# Designing a nanobody against glutaredoxin 3

The target is glutaredoxin 3 from Eubacterium.

Target sequence: MQNRKITLYTWPHCPFCISAKRLLKARGLQYEDYNILGKSAEKEDLIAKTGQTTVPYIFFDDELIGGYSELAALDDSGKLAEIFGK

Starting nanobody, numbered sequentially along the chain: QVQLQESGGGLVQPGGSLRLSCAASGRISSRYSSSWFRQAPGKEREFVAVASTFLNITFYADSVQGRFTVSRDDAKNTVYLQMNSLKPEDTAVYYCAIDEGRDGRYEYDYWGQGTQVTVSA

This is the structural model for those sequences.
């Protein structure tokens, strides 16, 4: 049972987006993936809300984690497992 | 400053093959991804393929999966797109793009000027 919702906003063909999804799958974590490629209004809204200008946008519930580097750092430190009880 | 130059395009019959090259002039990060995009006249640019040795990713658009292969020769600063079993639908200007991935996020830093591929009987 997963205690937090993971949401990604991605360009599906972005290598960092692919890596983020691969990492989450390898850890048995479920996520929702929203393709925002070519959706300028959605991306501008994300930029205004977060200050981040690049994909992927990775959220745990409503909290921006950042992109792939930030997710990978949580995984490498064991903190991702702590957060999700793995 | 990095400049990308595509070559290897041309006219080919359906079922034929072409190999595109993308040569980089200048120095790029050892942690880069290389992508191919294509654009037919009057249409939006669309993704074709991406390779990232640093991220251990190779990924293709569904329309080219199994027919196209990306590769790279770092000693020559060159990225390749091998295109087999070509179809008229593959007709487009093909662009290469490089993303250096310096902060762990996906960004296209450099683009080439394009090479024309025409597939017709």
């Amino acid at each position: 049972m997963q205690n937090r919702k993971i949401t990604l906003y991605t360009w599906p063909h972005c290598p960092f987006c692919i890596s983020a999804k691969r990492l989450l799958k390898a850890r048995g974590l479920q996520y929702e993936d929203y393709n925002i490629l070519g959706k300028s209004a959605e991306k501008e809204d994300l930029i205004a809300k977060t200050g981040q200008t690049t994909v992927p946008y990775i959220f745990f519930d409503d909290e921006l984690i950042g992109g792939y580097s930030e997710l990978a750092a949580l995984d490498d430190s064991g903190k991702l497992a702590e957060i999700f009880g793995k | 400053q990095v400049q990308l130059q595509e070559s290897g395009g041309g006219l080919v019959q359906p079922g034929g093959s072409l190999r595109l090259s993308c040569a980089a002039s200048g120095r790029i990060s050892s942690r880069y991804s290389s992508s191919w995009f294509r654009q037919a006249p009057g249409k939006e640019r669309e993704f074709v393929a991406v390779a990232s040795t640093f991220l251990n990713i190779t990924f293709y658009a569904d329309s080219v999966q199994g027919r196209f292969t990306v590769s790279r020769d770092d000693a020559k600063n060159t990225v390749y797109l091998q295109m087999n079993s070509l179809k008229p639908e593959d007709t487009a200007v093909y662009y290469c793009a490089i993303d250096e991935g310096r902060d762990g996020r996906y960004e296209y830093d450099y683009w080439g000027q394009g090479t024309q591929v025409t597939v017709s009987a």

All structures and binding effects described here come from computation, not experiment.

## The CDR2 and CDR3 loops

Round 1. Does R105E bind better or worse than the starting design, our first baseline?

Result: Neither; predicted binding is about the same. In the binder's CDR3, Arg105 rests against the target's Thr54, and glutamate does likewise. Charge seems to matter little to this contact. The baseline stays.

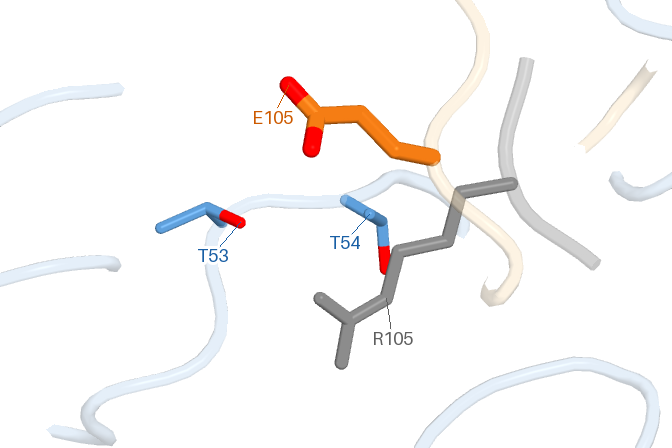
R105E beside target Thr53 and Thr54, with the old side chain gray, the new one orange and target residues blue. In every panel, a dashed line is a polar contact in that particular model; the text follows the consensus of the predictions, so the two can differ.

Round 2. Is L55I expected to increase affinity?

Result: No, a decrease is expected. Leu55 in CDR2 lies against the target's Pro15 and Phe16, whereas the isoleucine variant cannot be placed reliably. Isoleucine is equally hydrophobic but branches nearer the backbone, so shape probably matters here. Leucine stays.

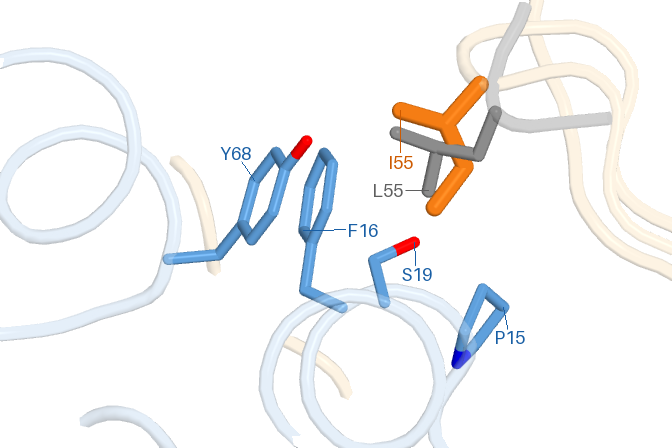
L55I with target Pro15, Phe16, Ser19 and Tyr68.

Round 3. Do I57A, D99E and G104I together leave binding intact?

Result: No, they impair predicted binding and are dropped. In the baseline, Ile57 meets the target's Ile18, Gly104 grazes its Phe16, and Asp99 has no steady partner. The variant has no dependable pose. Shortening Ile57 may sacrifice hydrophobic contact, but the changes cannot be judged separately.

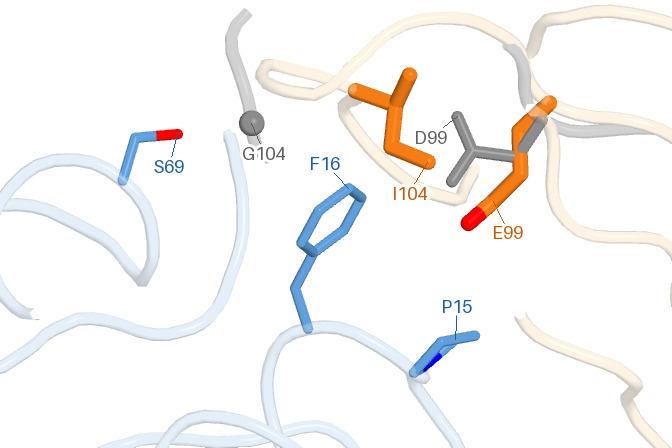
G104I and D99E near target Pro15, Phe16 and Ser69.

Round 4. Should G101F, G104D and E107S go forward into affinity maturation?

Result: No; the model suggests they undermine binding. Both CDR3 glycines brush the target's Phe16, while Glu107 makes no lasting contact. With the changes, the binding position becomes uncertain. Replacing two glycines at once might restrict the loop, though the contacts do not identify a cause.

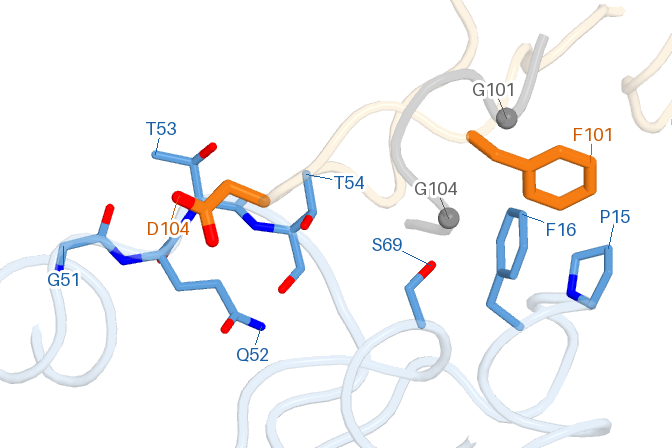
G104D and G101F near target Pro15, Phe16 and Thr54.

## Around the target's Ile18 and Thr54

Round 5. Is F59L a risk to binding?

Result: Yes, binding is predicted to worsen. Phe59 in CDR2 spans the target's His13 and Ile18, and leucine yields no trustworthy complex. A broad aromatic ring may cover these residues better than a smaller aliphatic side chain. Phenylalanine stays.

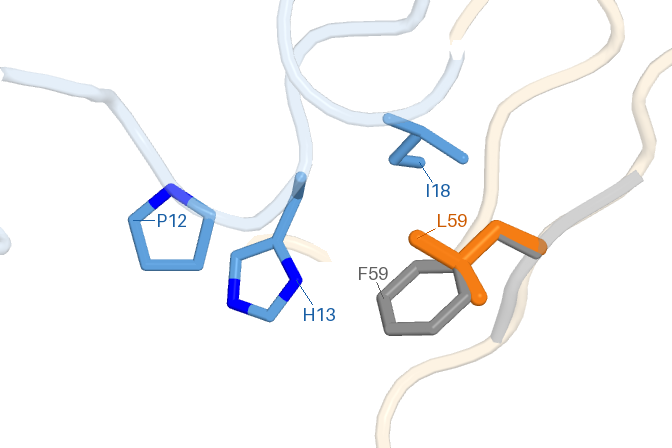
F59L with target Pro12, His13 and Ile18.

Round 6. Would R105S bind better or worse than the baseline?

Result: About the same, by prediction. Arginine's packing against the target's Thr54 gives way to serine's light touch on Thr54 and Val55. As with glutamate, little seems to depend on arginine itself. The change is not adopted.

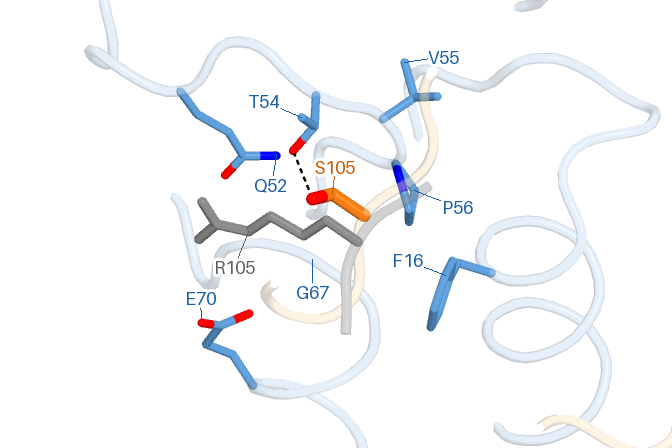
R105S with target Phe16, Thr54 and Val55.

Round 7. Should we expect higher affinity from I57D?

Result: No, the expectation is lower affinity. Ile57 makes a hydrophobic contact with the target's Ile18, and the aspartate variant finds no convincing pose. A carboxylate is costly to pull out of water against a nonpolar side chain, which may explain the loss. Isoleucine stays.

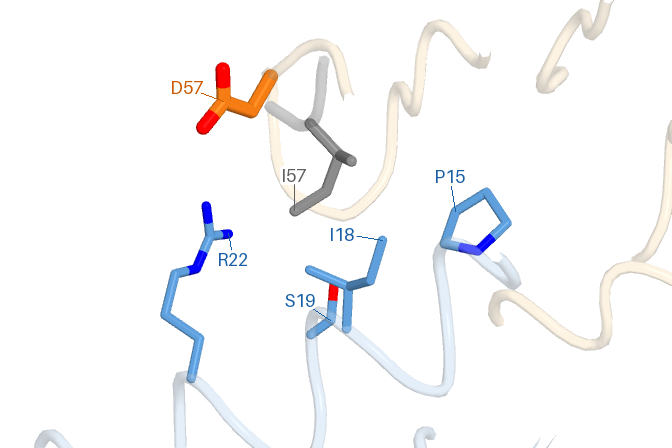
I57D with target Pro15, Ile18, Ser19 and Arg22.

Round 8. Does binding survive V50A, I57P and E107F?

Result: Predicted binding suffers, so the baseline holds. Val50 sits on the target's Pro15 and Ile57 on its Ile18, while Glu107 has no regular partner. The variant cannot be positioned with confidence. It alters two hydrophobic contacts and constrains the CDR2 backbone with proline, any of which could contribute.

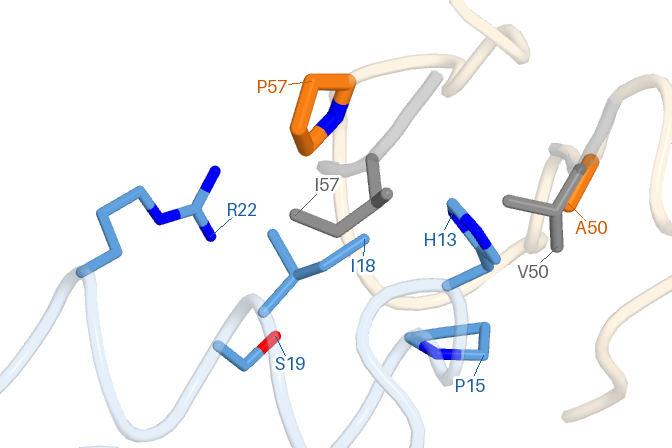
I57P and V50A near target His13, Pro15 and Ile18.

Round 9. Do N56L, I57L and Y106F belong in a matured binder?

Result: They are optional; modelled binding seems unaffected, and the baseline stays. Position 56 loses its faint contact with the target's Arg22. Leu57 keeps the target's Ile18 and adds Pro15, suggesting that a similar hydrophobic side chain fits. Tyr106 lies against target Trp11, Cys14, Pro15 and Phe16, whereas Phe106 meets Lys43 and Val55 instead. Gains and losses may cancel.

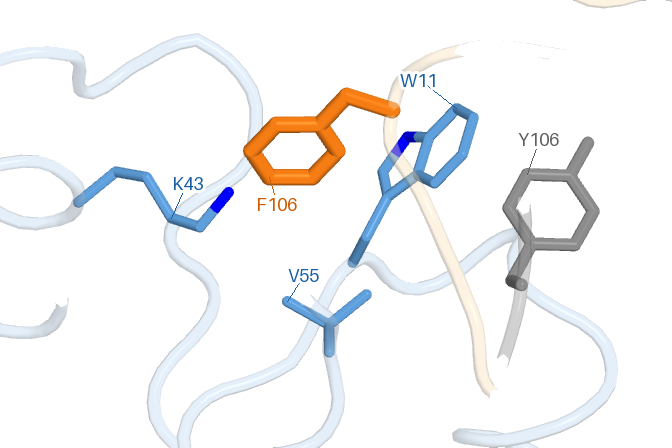
Y106F with target Trp11, Lys43 and Val55.

Round 10. Is there reason to worry about R105P?

Result: Yes, weaker binding is predicted, and the change is dropped. Arg105 contacts the target's Thr54, but proline leaves the pose unresolved. Since glutamate and serine are tolerated, the likely problem is proline's rigid backbone and missing amide hydrogen.

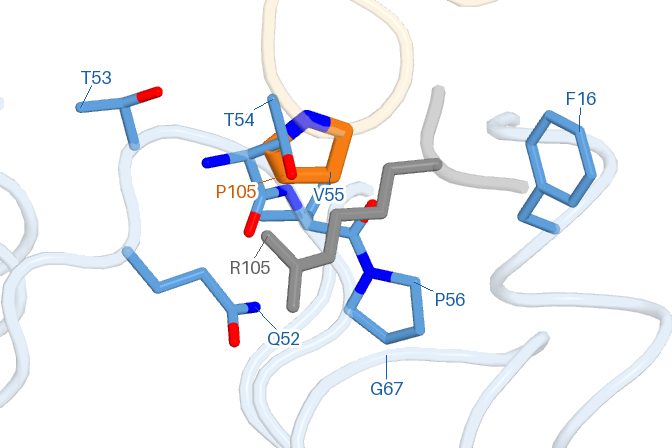
R105P with target Phe16, Thr54 and Val55.

Round 11. Is a variant with I57W, G104D and Y106I a better or worse binder?

Result: Worse; predicted binding drops, and the baseline stays. Ile57 contacts the target's Ile18, Gly104 skims Phe16, and Tyr106 covers Trp11 and Cys14 through Phe16. No reliable arrangement emerges for the variant. Tryptophan could crowd Ile18, or isoleucine could cover less than tyrosine, but neither is tested alone.

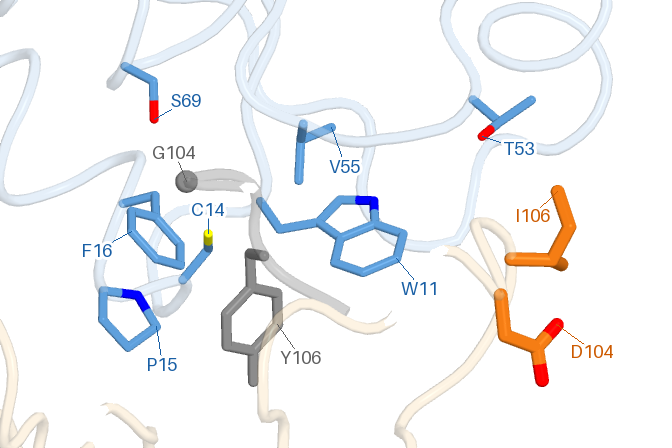
Y106I and G104D near target Trp11, Cys14, Pro15 and Phe16.

## Around the target's Trp11 to Phe16

Round 12. Are T58L, G101W and R105E together expected to raise affinity?

Result: Yes, a large increase is expected, and this becomes the baseline. Where Gly101 only grazes the target's Phe16, tryptophan presses against Trp11, Cys14, Pro15 and Phe16. Position 58 goes from no steady contact to a light one with target Arg22, and Glu105 keeps Thr54.

The binder also shifts. Its Ser33 takes up the target's Pro15 as Val50 leaves it, and its framework Phe37 reaches target His13 and Leu37. A broad indole ring covering a largely nonpolar patch is a plausible source of the gain, especially as R105E alone makes little difference, but G101W is not isolated.

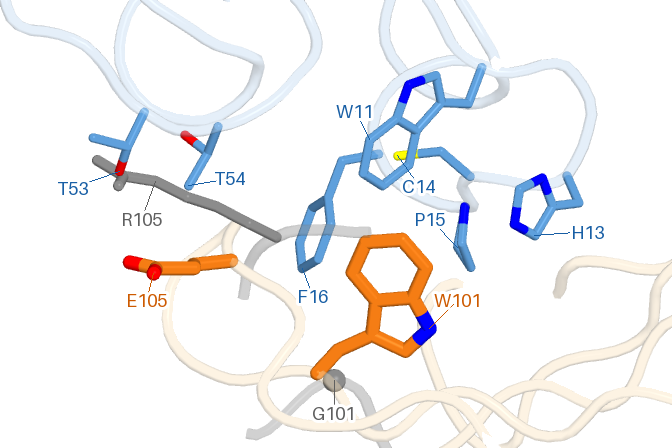
G101W and R105E with target Trp11, Cys14, Pro15, Phe16 and Thr54.

Round 13. Does Y106Q leave binding intact?

Result: Yes, and it improves predicted binding, so it joins the baseline. In the shifted pose, Tyr106 packs against just the target's Trp11, and glutamine does the same. An aromatic ring appears unnecessary here now, though the contacts do not explain the gain.

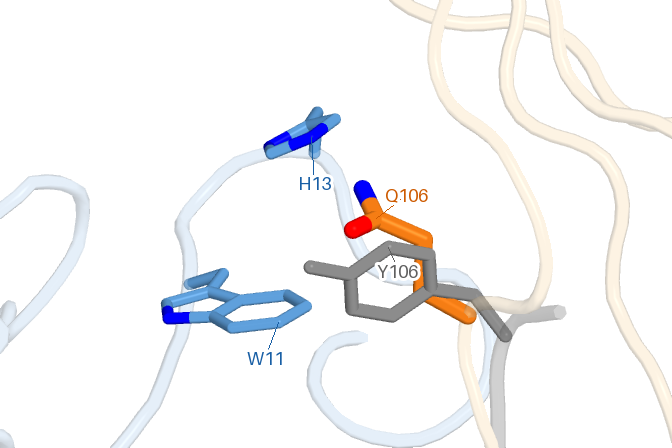
Y106Q with target Trp11 and His13.

Round 14. Should L55A be taken into affinity maturation?

Result: No; it appears to weaken modelled binding. Leucine covers the target's Pro15 and Phe16, while alanine merely brushes Ser19 and Arg22. The binder's Ser33 also loses Pro15. Together with L55I, this suggests that leucine's reach and shape both count, and it stays.

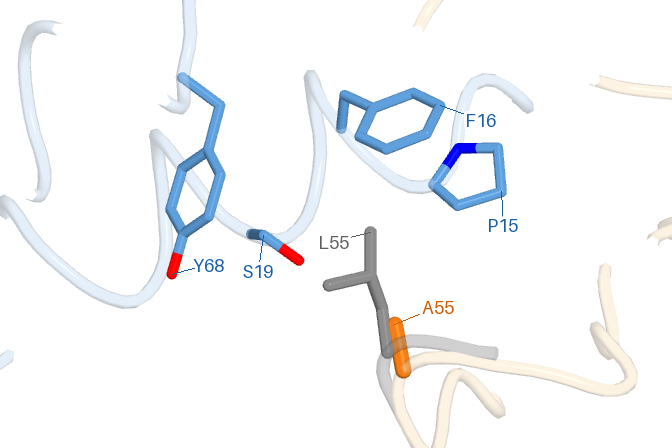
L55A with target Pro15, Phe16, Ser19 and Tyr68.

Round 15. Might S35A, V50P and F59V harm binding?

Result: Yes, predicted binding is far worse, and they are discarded. In the baseline, Ser35 in CDR1 lightly touches the target's His13, Val50 packs against it, and Phe59 meets Ile18. The variant has no credible pose. Proline may distort the strand, and losing the ring would echo F59L, but the effects are inseparable.

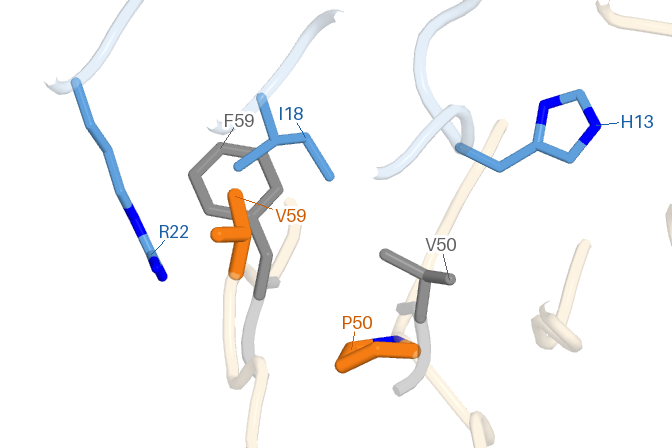
F59V and V50P near target His13, Ile18 and Arg22.

Round 16. Do S33T, D99Y and G104Y make for better or worse binding?

Result: Much worse, according to the prediction, so the baseline holds. Ser33 lies against the target's Pro15, Asp99 hydrogen-bonds to His13, and Gly104 skims Phe16, Thr54 and Val55. The variant's placement is uncertain. All three side chains grow and the carboxylate disappears, so crowding or a lost hydrogen bond could be responsible.

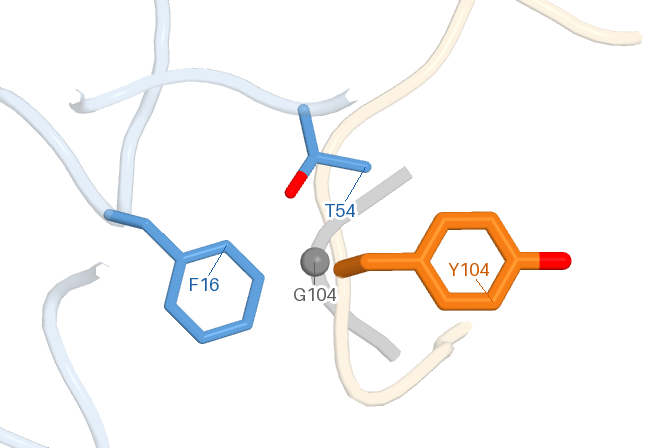
G104Y with target Phe16 and Thr54.

Round 17. Is G104D expected to increase affinity?

Result: Yes, an increase is expected, and the change enters the baseline. Glycine's glancing contacts with target Phe16, Thr54 and Val55 become firmer packing of aspartate against Phe16, although the binder's Trp101 loses target Trp11. A short side chain may fill space along the ring's edge. The same change appears in the weaker variants of rounds 4 and 11, so its companions or the earlier baseline probably mattered there.

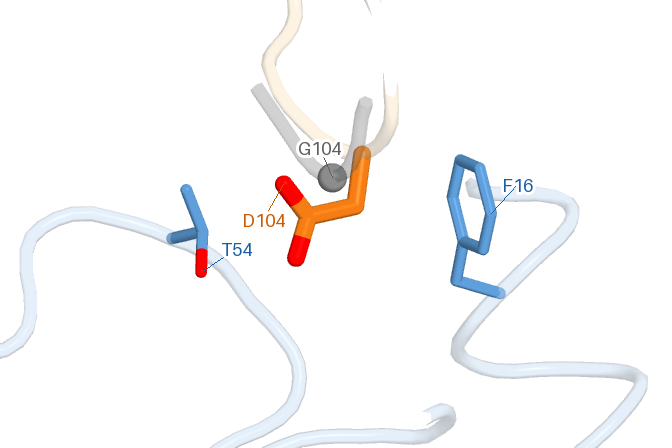
G104D with target Phe16 and Thr54.

Round 18. Do L58T, D99S and W101G leave binding intact?

Result: No, they greatly impair predicted binding and are not kept. Trp101 covers the target's Cys14, Pro15 and Phe16, whereas glycine only grazes Phe16. Leu58's backbone hydrogen bond to target Arg22 fades to a light touch, and position 99 loses its slight contact with His13.

The pose shifts too: the binder's Phe59 gains target His13, but Ser33 loses Pro15 and Phe37 loses His13 and Leu37. This largely mirrors round 12, supporting a role for Trp101, Leu58 or both, though D99S may contribute.

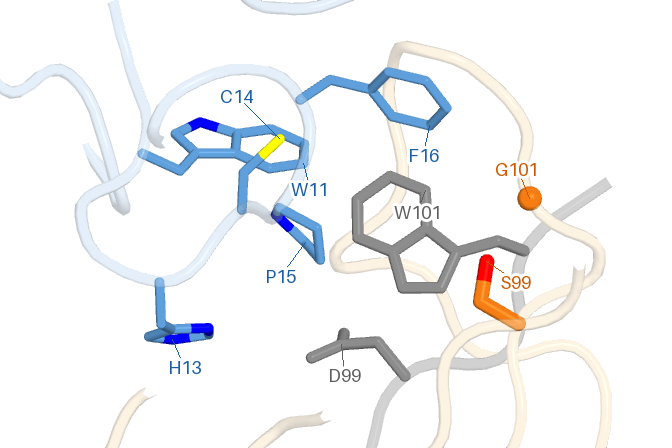
W101G and D99S with target His13, Cys14, Pro15 and Phe16.

## The whole interface

The best design comes from round 17 and carries T58L, G101W, G104D, R105E and Y106Q. It is predicted to bind far better than the start, with a confidently modelled interface.

Final sequence: QVQLQESGGGLVQPGGSLRLSCAASGRISSRYSSSWFRQAPGKEREFVAVASTFLNILFYADSVQGRFTVSRDDAKNTVYLQMNSLKPEDTAVYYCAIDEWRDDEQEYDYWGQGTQVTVSA

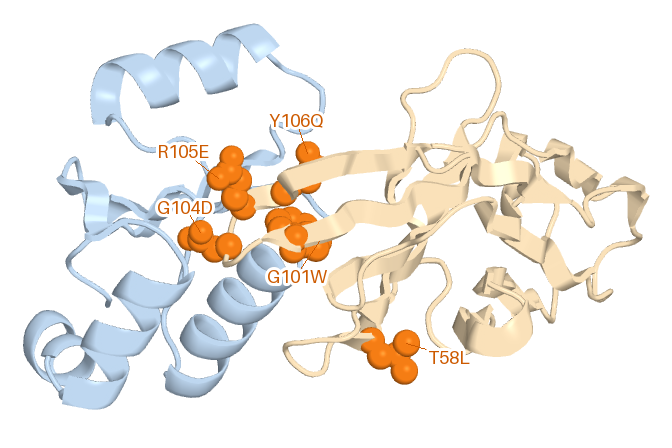
The final complex, with the target pale blue, the binder pale orange and side chains that differ from the start as orange spheres.

The predictions favor close, mostly hydrophobic coverage of the target's Pro15 and Phe16. The binder's Phe54, Leu55 and Trp101 contact both, with Trp101 also reaching Cys14. Small serines at 33 and 52 sit against Pro15, and Asp104 against Phe16.

Around this center, the favored design sets Phe37, Phe47 and Val50 against target His13, and aliphatic Ile57 and aromatic Phe59 against target Ile18. Binder positions 56 and 58 hydrogen-bond to target Arg22 through their backbones. Glutamine is preferred to tyrosine at 106, beside target Trp11, while position 105, beside target Thr54, accepts either charge or serine in the starting design.

The predictions argue against isoleucine or alanine at 55, aspartate at 57, leucine at 59 and proline at 105. They also disfavor giving up Trp101 and Leu58 along with Asp99, or enlarging positions 33, 99 and 104 together, though that evidence applies only to the combinations.